The binder covers a patch of strands and adjoining loops on the gliding motility-associated C-terminal domain-containing protein from Flavobacteriaceae. The strands present a tryptophan among other aromatic and polar residues, and the loop beside them carries an arginine, a phenylalanine and a glycine.

The target sequence is: MMDYPKYFTPNNDGYNDTWNIWSLKNQPESKIYIFDRFGKLIKQLSPAGEGWDGTFNGKPLPSTDYWFKAEYLDPKTGLNKEVNGHFSLKR

The starting design, a helical minibinder of 66 residues, is: HSPEANNFFAAIAVLKKMGATEESYREVRRIARRYLPDDPERAERFARRIWNGHKEKLAEEARKNQ

The two are predicted to dock like this:
């Protein structure tokens, strides 16, 4: 099962300031798409990148739930897999 | 896999195709009951919240184009 953080706290304290699916960092070609509650695409990530800091166009987004799709290679089957999930931004 | 997230994305796909209509509301409710079969009150709340949010998003976009 793919593991991912259920929340993050982008308050610049040096801890949990960004969100990513860090468990996929050995698959940098994986694609992660973050959406707001209306289904608007907010950010596309690579698991090898810095992650999402909770902003869009330089503006902080609200403390609420966000939704993601992750596309990656399942190492057990060798087939591409898509996993949908959600997490919370907490300020 | 999250059933809530599967419901969310399936409902959003319906709303993007059909808009915020009576027909799309029935479909979003059907989807929510499919993904959340053990909690029909929660399924109804998810369906209403997602559909209402899309309706308000469309209304806001229409105001911006004036």
């Amino acid at each position: 099962m793919m593991d991912y953080p259920k929340y993050f706290t982008p308050n610049n304290d040096g801890y949990n300031d960004t969100w990513n699916i860090w468990s996929l960092k050995n698959q940098p070609e994986s694609k992660i798409y973050i959406f707001d509650r209306f289904g608007k695409l907010i950010k596309q990530l690579s698991p090898a990148g810095e992650g999402w800091d909770g902003t869009f166009n330089g503006k902080p987004l609200p403390s609420t739930d966000y939704w993601f799709k992750a596309e990656y290679l399942d190492p057990k089957t060798g087939l591409n897999k898509e996993v949908n999930g959600h997490f919370s931004l907490k300020r | 896999h999250s059933p809530e997230a599967n419901n969310f994305f399936a409902a959003i796909a319906v709303l993007k195709k059909m808009g915020a209509t009576e027909e799309s509301y029935r479909e979003v409710r059907r989807i929510a009951r499919r993904y959340l079969p053990d909690d029909p009150e929660r399924a109804e709340r998810f369906a209403r919240r997602i559909w209402n949010g899309h309706k308000e998003k469309l209304a806001e976009e229409a105001r911006k184009n004036q």

Every structure here, and every gain, loss or lack of change in binding, is a computed estimate rather than a measurement. Each mutant is made from and compared with the working design, meaning the best design so far.

The first mutant, F8N, changes the binder's Phe8, which lies on helix 1 against the target's Arg37, Gly39 and Trp67. The likely effect is that binding gets much weaker. The mutant cannot be placed on the target with confidence, presumably because a small polar amide cannot cover the surface that the ring does.

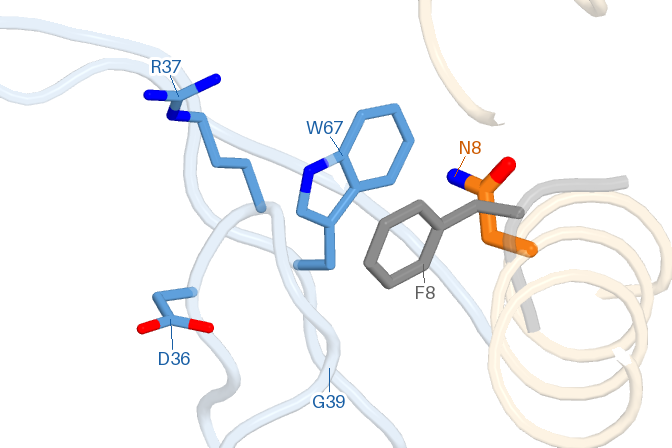
F8N overlaid on the earlier pose, with the old side chain gray, the new one orange, and target Asp36, Arg37, Gly39 and Trp67 blue. Only one of the repeated predictions is pictured each time, with dashes for its possible hydrogen bonds; the discussion ignores those that don't recur across predictions.

E4K reverses the charge of the binder's Glu4, a helix 1 residue that grazes the target's Trp67 and His86. This variant shows sharply reduced predicted binding. No reliable pose emerges. A positive charge may be unwelcome here, though such light contacts do not explain so large a loss.

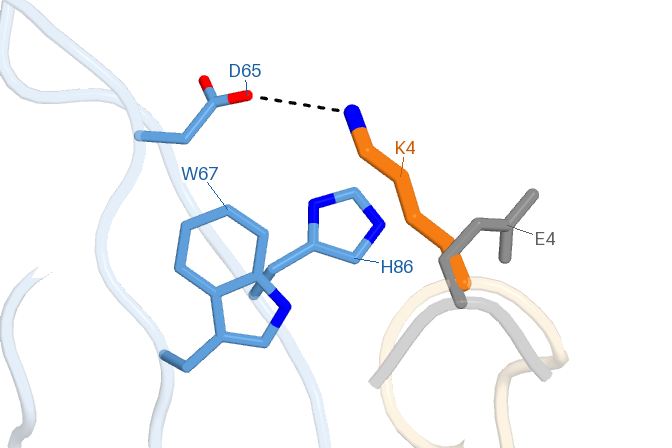
E4K beside target Asp65, Trp67 and His86.

The next mutant pairs A5L with G53I. The binder's Ala5, on helix 1, nestles against the target's Trp67, Asn84 and Gly85, while its Gly53, on helix 3, just reaches target Phe38. As long as both swaps are included, the binder is expected to fall far short of the working design. Its placement becomes uncertain. Leucine may be too large for the alanine's niche, but neither swap is tested alone.

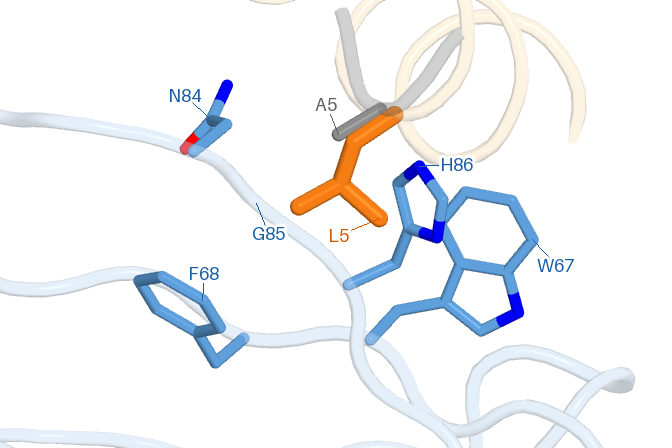
A5L overlaid on the earlier pose, near target Trp67, Asn84 and Gly85.

F8Y adds a hydroxyl to the binder ring that rests on the target's Arg37, Gly39 and Trp67. Under this swap, modelled binding is far worse. The tyrosine lies against target Phe35, Arg37 and Trp67 and hydrogen bonds to the backbone of Asp36 and Gly39, while binder Ser2 gains a hydrogen bond to target His86. These contacts do not account for the loss. Possibly the new bonds fail to repay the cost of stripping water from the hydroxyl.

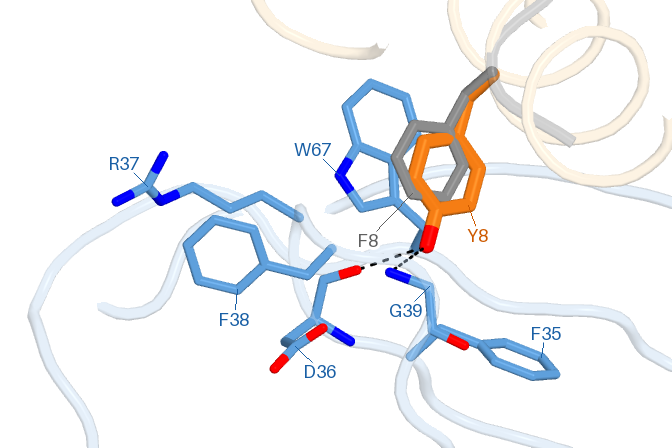
F8Y among target Phe35, Asp36, Arg37, Gly39 and Trp67.

F9Y makes the same change at the binder's Phe9, which reaches from helix 1 to the target's Phe35, Trp67, Phe68, Lys69 and Asn84. Carrying it, the design is predicted to be a much weaker binder. No dependable complex is found, which suggests that this closely surrounded ring has no room for a polar tip.

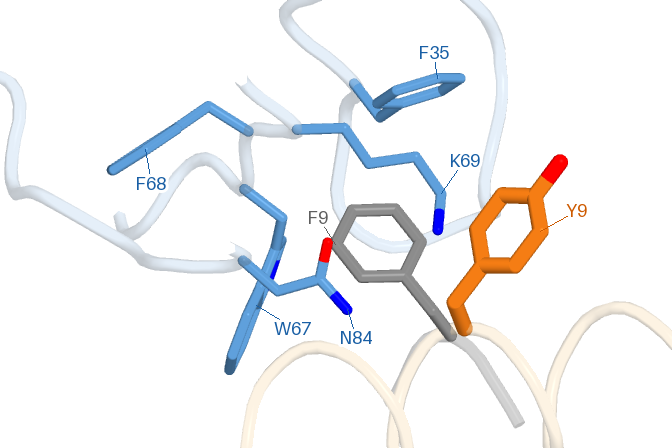
F9Y overlaid on the earlier pose, among target Phe35, Trp67, Phe68, Lys69 and Asn84.

E4Q neutralizes the binder's Glu4, at the edge of the target's Trp67 and His86, while keeping its shape. The predicted effect is that binding gets weaker. The glutamine leans on Trp67 and hydrogen bonds to His86, so the contacts offer no clear reason, although the penalty is smaller than with lysine.

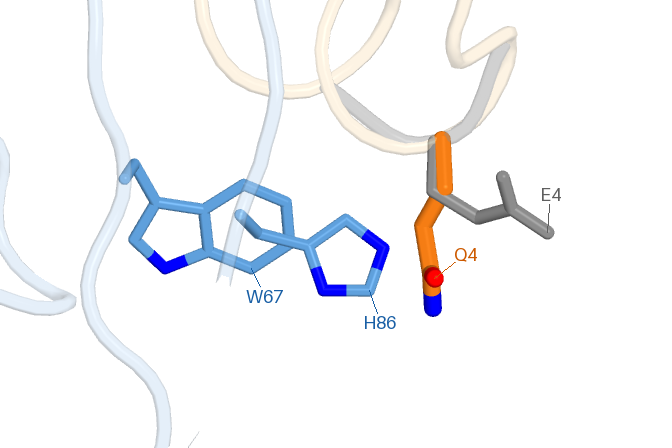
E4Q beside target Trp67 and His86.

H1M replaces the binder's His1, which sits in the N-terminal loop against the target's Val83. The variant shows essentially unchanged computed binding, and the starting sequence remains the working design. The methionine brushes target Met1, Glu82, Val83 and Asn84, apparently trading one modest contact for loose ones of similar worth.

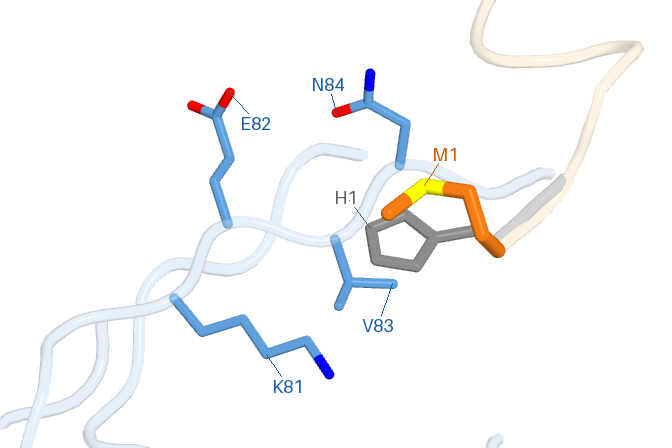
H1M near target Lys81, Glu82, Val83 and Asn84.

H1Q puts glutamine in place of that same histidine beside target Val83. With it included, the binder is expected to outbind the working design, and the swap is carried forward. Gln1 keeps the Val83 contact and hydrogen bonds to the backbone of the target's Glu82 and Asn84. An amide can both donate and accept hydrogen bonds, which probably suits the exposed backbone of this strand.

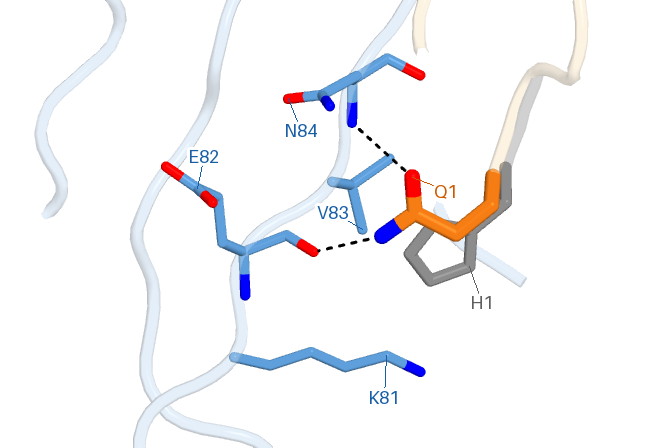
H1Q near target Lys81, Glu82, Val83 and Asn84.

I12E places an acid at the binder's Ile12, where helix 1 meets the target's Phe38 and Gly39. Under I12E, predicted binding is much worse. The binder has no trustworthy pose, plausibly because a carboxylate pressed against this uncharged part of the loop loses water without finding a partner.

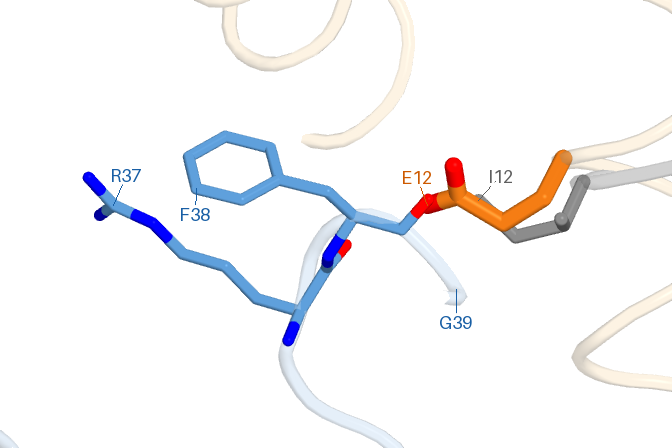
I12E overlaid on the earlier pose, beside target Arg37, Phe38 and Gly39.

F8R returns to the binder's Phe8, now in contact with the target's Arg37 and Trp67. Carrying it, the mutant is modelled as a far weaker binder than the working design. Its position on the target is unresolved. Repulsion from Arg37 may contribute, but the asparagine, tyrosine and arginine results together point to a site that prefers a wholly nonpolar ring.

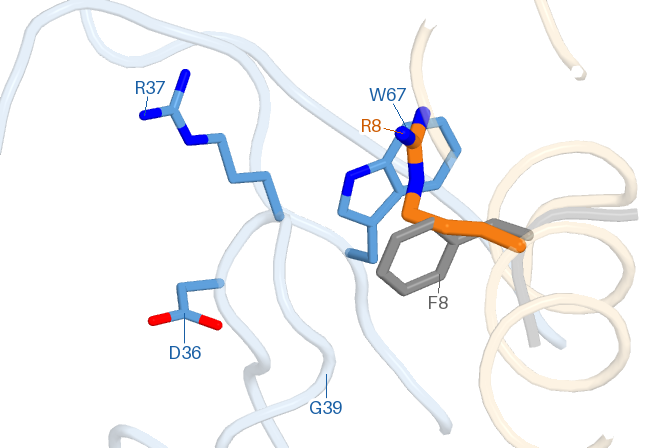
F8R overlaid on the earlier pose, near target Asp36, Arg37, Gly39 and Trp67.

K57Y changes the binder's Lys57, which lies on helix 3 against the target's Phe38. The likely effect, as computed, is that binding gets stronger, so Tyr57 joins Gln1 in the working design. The tyrosine touches the same target residue, but its broad ring probably matches the phenylalanine better than a flexible lysine chain does.

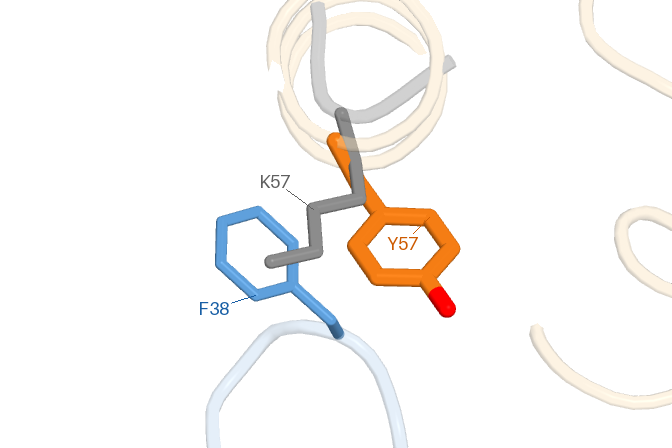
K57Y beside target Phe38.

Y57Q exchanges that ring on target Phe38 for an amide. The variant shows greatly reduced predicted binding. The glutamine still meets Phe38, but the working design's salt bridge from binder Glu56 to target Arg37 is lost. Both the smaller nonpolar surface and the missing charge pair may matter.

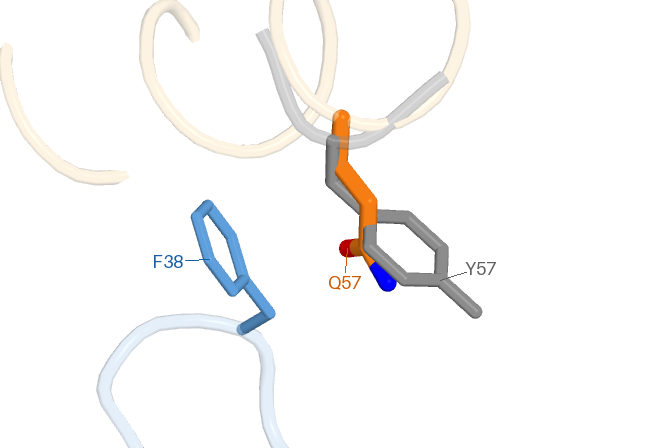
Y57Q beside target Phe38.

Q1M and S2Y come together in the binder's N-terminal loop. Its Gln1 touches target Val83 and bonds to the backbone of Glu82 and Asn84, and its Ser2 shares a backbone-to-backbone hydrogen bond with target Asn84. As long as this pair is included, the binder is predicted to underperform the working design by a wide margin. The new methionine rests on the target's own Met1, and the new tyrosine on target Tyr4 and His86. The hydrogen bonds to the strand are gone, as is the salt bridge from binder Glu56 to target Arg37. Those losses probably explain the drop, though it cannot be assigned to either swap.

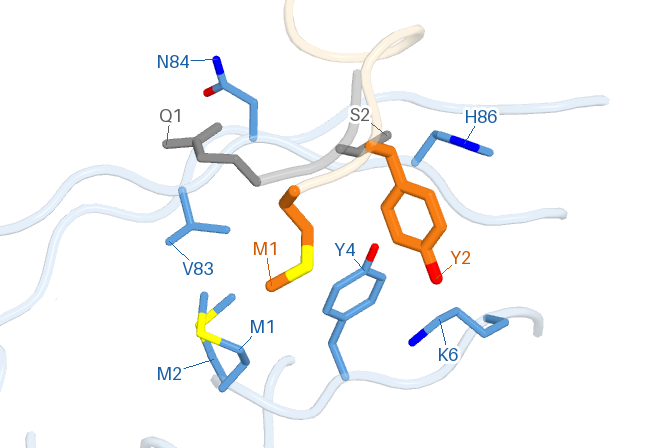
Q1M and S2Y near target Met1, Tyr4, Val83, Asn84 and His86.

Q1F alters only the binder's Gln1, with its hold on the target strand from Glu82 to Asn84. Under Q1F, computed binding is far worse. The phenylalanine merely skims Val83 and Asn84. Its ring cannot replace the amide's hydrogen bonds and seems to find little packing in return.

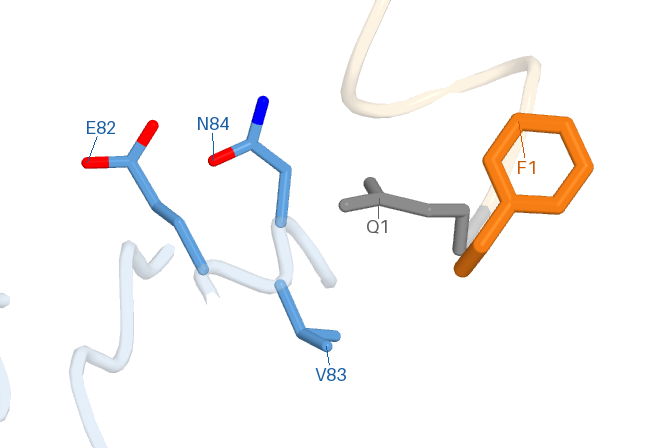
Q1F near target Glu82, Val83 and Asn84.

Y57I substitutes a branched aliphatic side chain for the binder tyrosine on target Phe38. Carrying it, the mutant is expected to be a weaker binder than the working design. The isoleucine contacts target Phe38 and Lys40, binder Glu4 settles on target Trp67, and binder His54 bonds to the backbone of target Phe38. Meanwhile target Gly39 loses its contact with binder Phe8 and its backbone hydrogen bond from binder Lys16, and the salt bridge to target Arg37 breaks. Such scattered changes suggest that the binder sits differently without the ring.

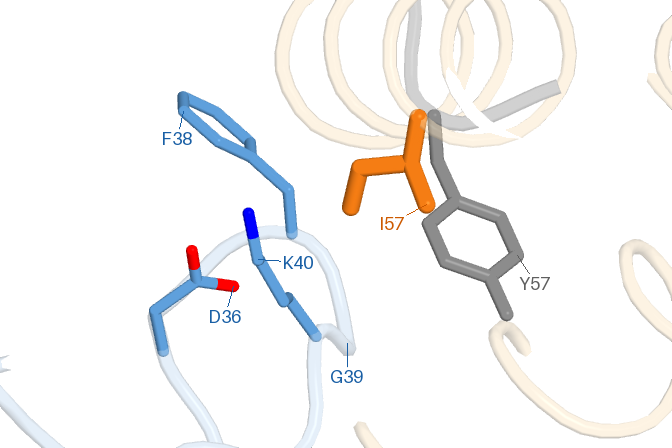
Y57I with the earlier binder overlaid on the new pose, near target Asp36, Phe38, Gly39 and Lys40.

F46M and H54R both fall on binder helix 3, where Phe46 only grazes the target's Trp67 and His54 has no steady target contact. Their predicted effect is that binding gets stronger, and both enter the working design. Met46 stays at the fringe of Trp67, Arg54 lightly touches target Phe38, and binder Lys16 loses its hydrogen bond to the backbone of target Gly39. These contacts do not explain the gain, and neither swap can be credited alone.

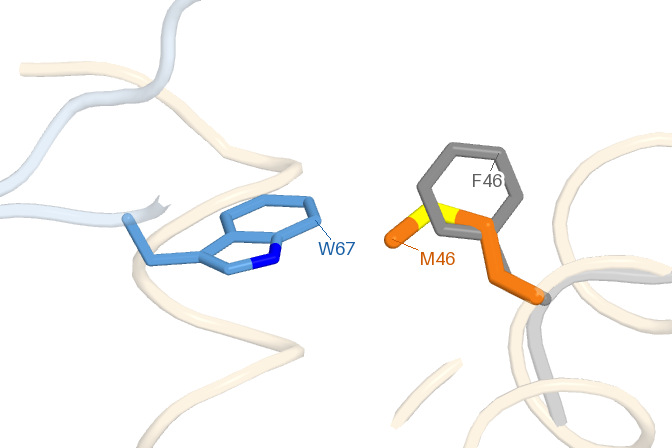
F46M near target Trp67.

E4Y puts a ring at the binder's Glu4, which in this working design rests on target Trp67. The variant shows about the same modelled binding and is not kept. The tyrosine makes only glancing contact with target Trp67 and His86, and binder Lys16 regains its bond to the backbone of target Gly39. A negative charge at position 4 therefore seems dispensable, at least in this background.

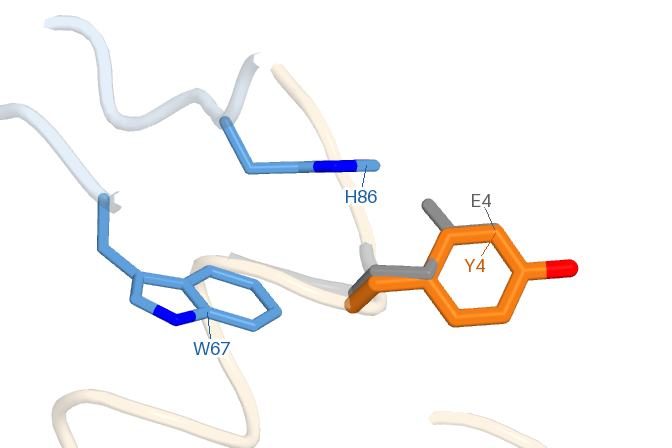
E4Y beside target Trp67 and His86.

G53L adds a side chain at the binder's Gly53, which scarcely reaches the target's Arg37 and Phe38. With it included, the binder is expected to track the working design closely, and glycine stays. The leucine presses against both target residues, but binder Glu56 loses its salt bridge to Arg37, so the two changes may cancel.

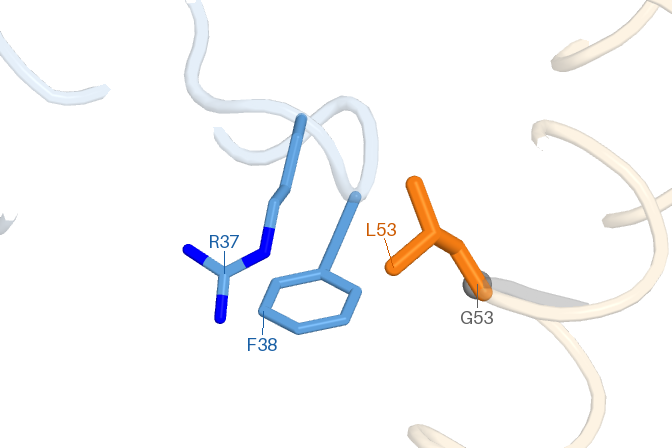
G53L beside target Arg37 and Phe38.

The best design overall carries H1Q, F46M, H54R and K57Y. It has a confidently modelled interface and is predicted to bind far better than the start.

Its sequence is: QSPEANNFFAAIAVLKKMGATEESYREVRRIARRYLPDDPERAERMARRIWNGRKEYLAEEARKNQ

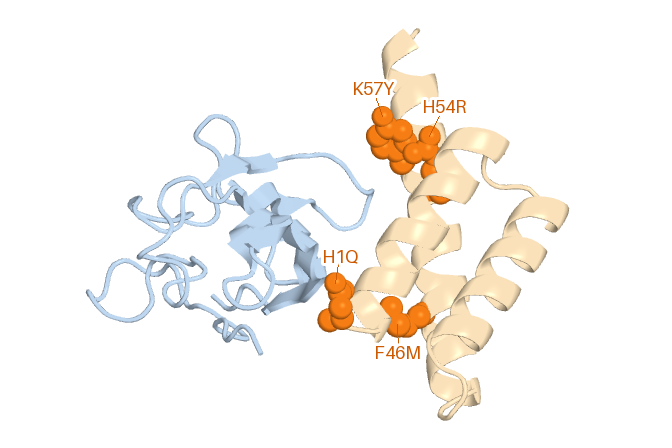
The final complex, with the target pale blue, the binder pale orange and the side chains that differ from the start as orange spheres.

The predictions favor a binder that lays a nonpolar helix face across the target's Trp67 and the loop from Arg37 to Gly39. That means phenylalanine at binder positions 8 and 9, a hydrophobic residue such as isoleucine at 12, and probably a small one such as alanine at 5. At the N-terminus they favor glutamine at position 1, hydrogen bonded to the backbone of target Glu82 and Asn84, with binder Ser2 and Asn6 also bonding to Asn84. On helix 3 they favor tyrosine at 57 against target Phe38, alongside the salt bridge from binder Glu56 to target Arg37, and the binder's Met46 and Arg54 taken as a pair.

The predictions disfavor polar or charged groups on the nonpolar face, even a single hydroxyl on either phenylalanine. They also count against lysine or glutamine at binder position 4, phenylalanine at 1, and nonaromatic replacements at 57. Extra contacts alone are a poor guide on this surface, since several mutants add hydrogen bonds or packing with no gain in predicted binding.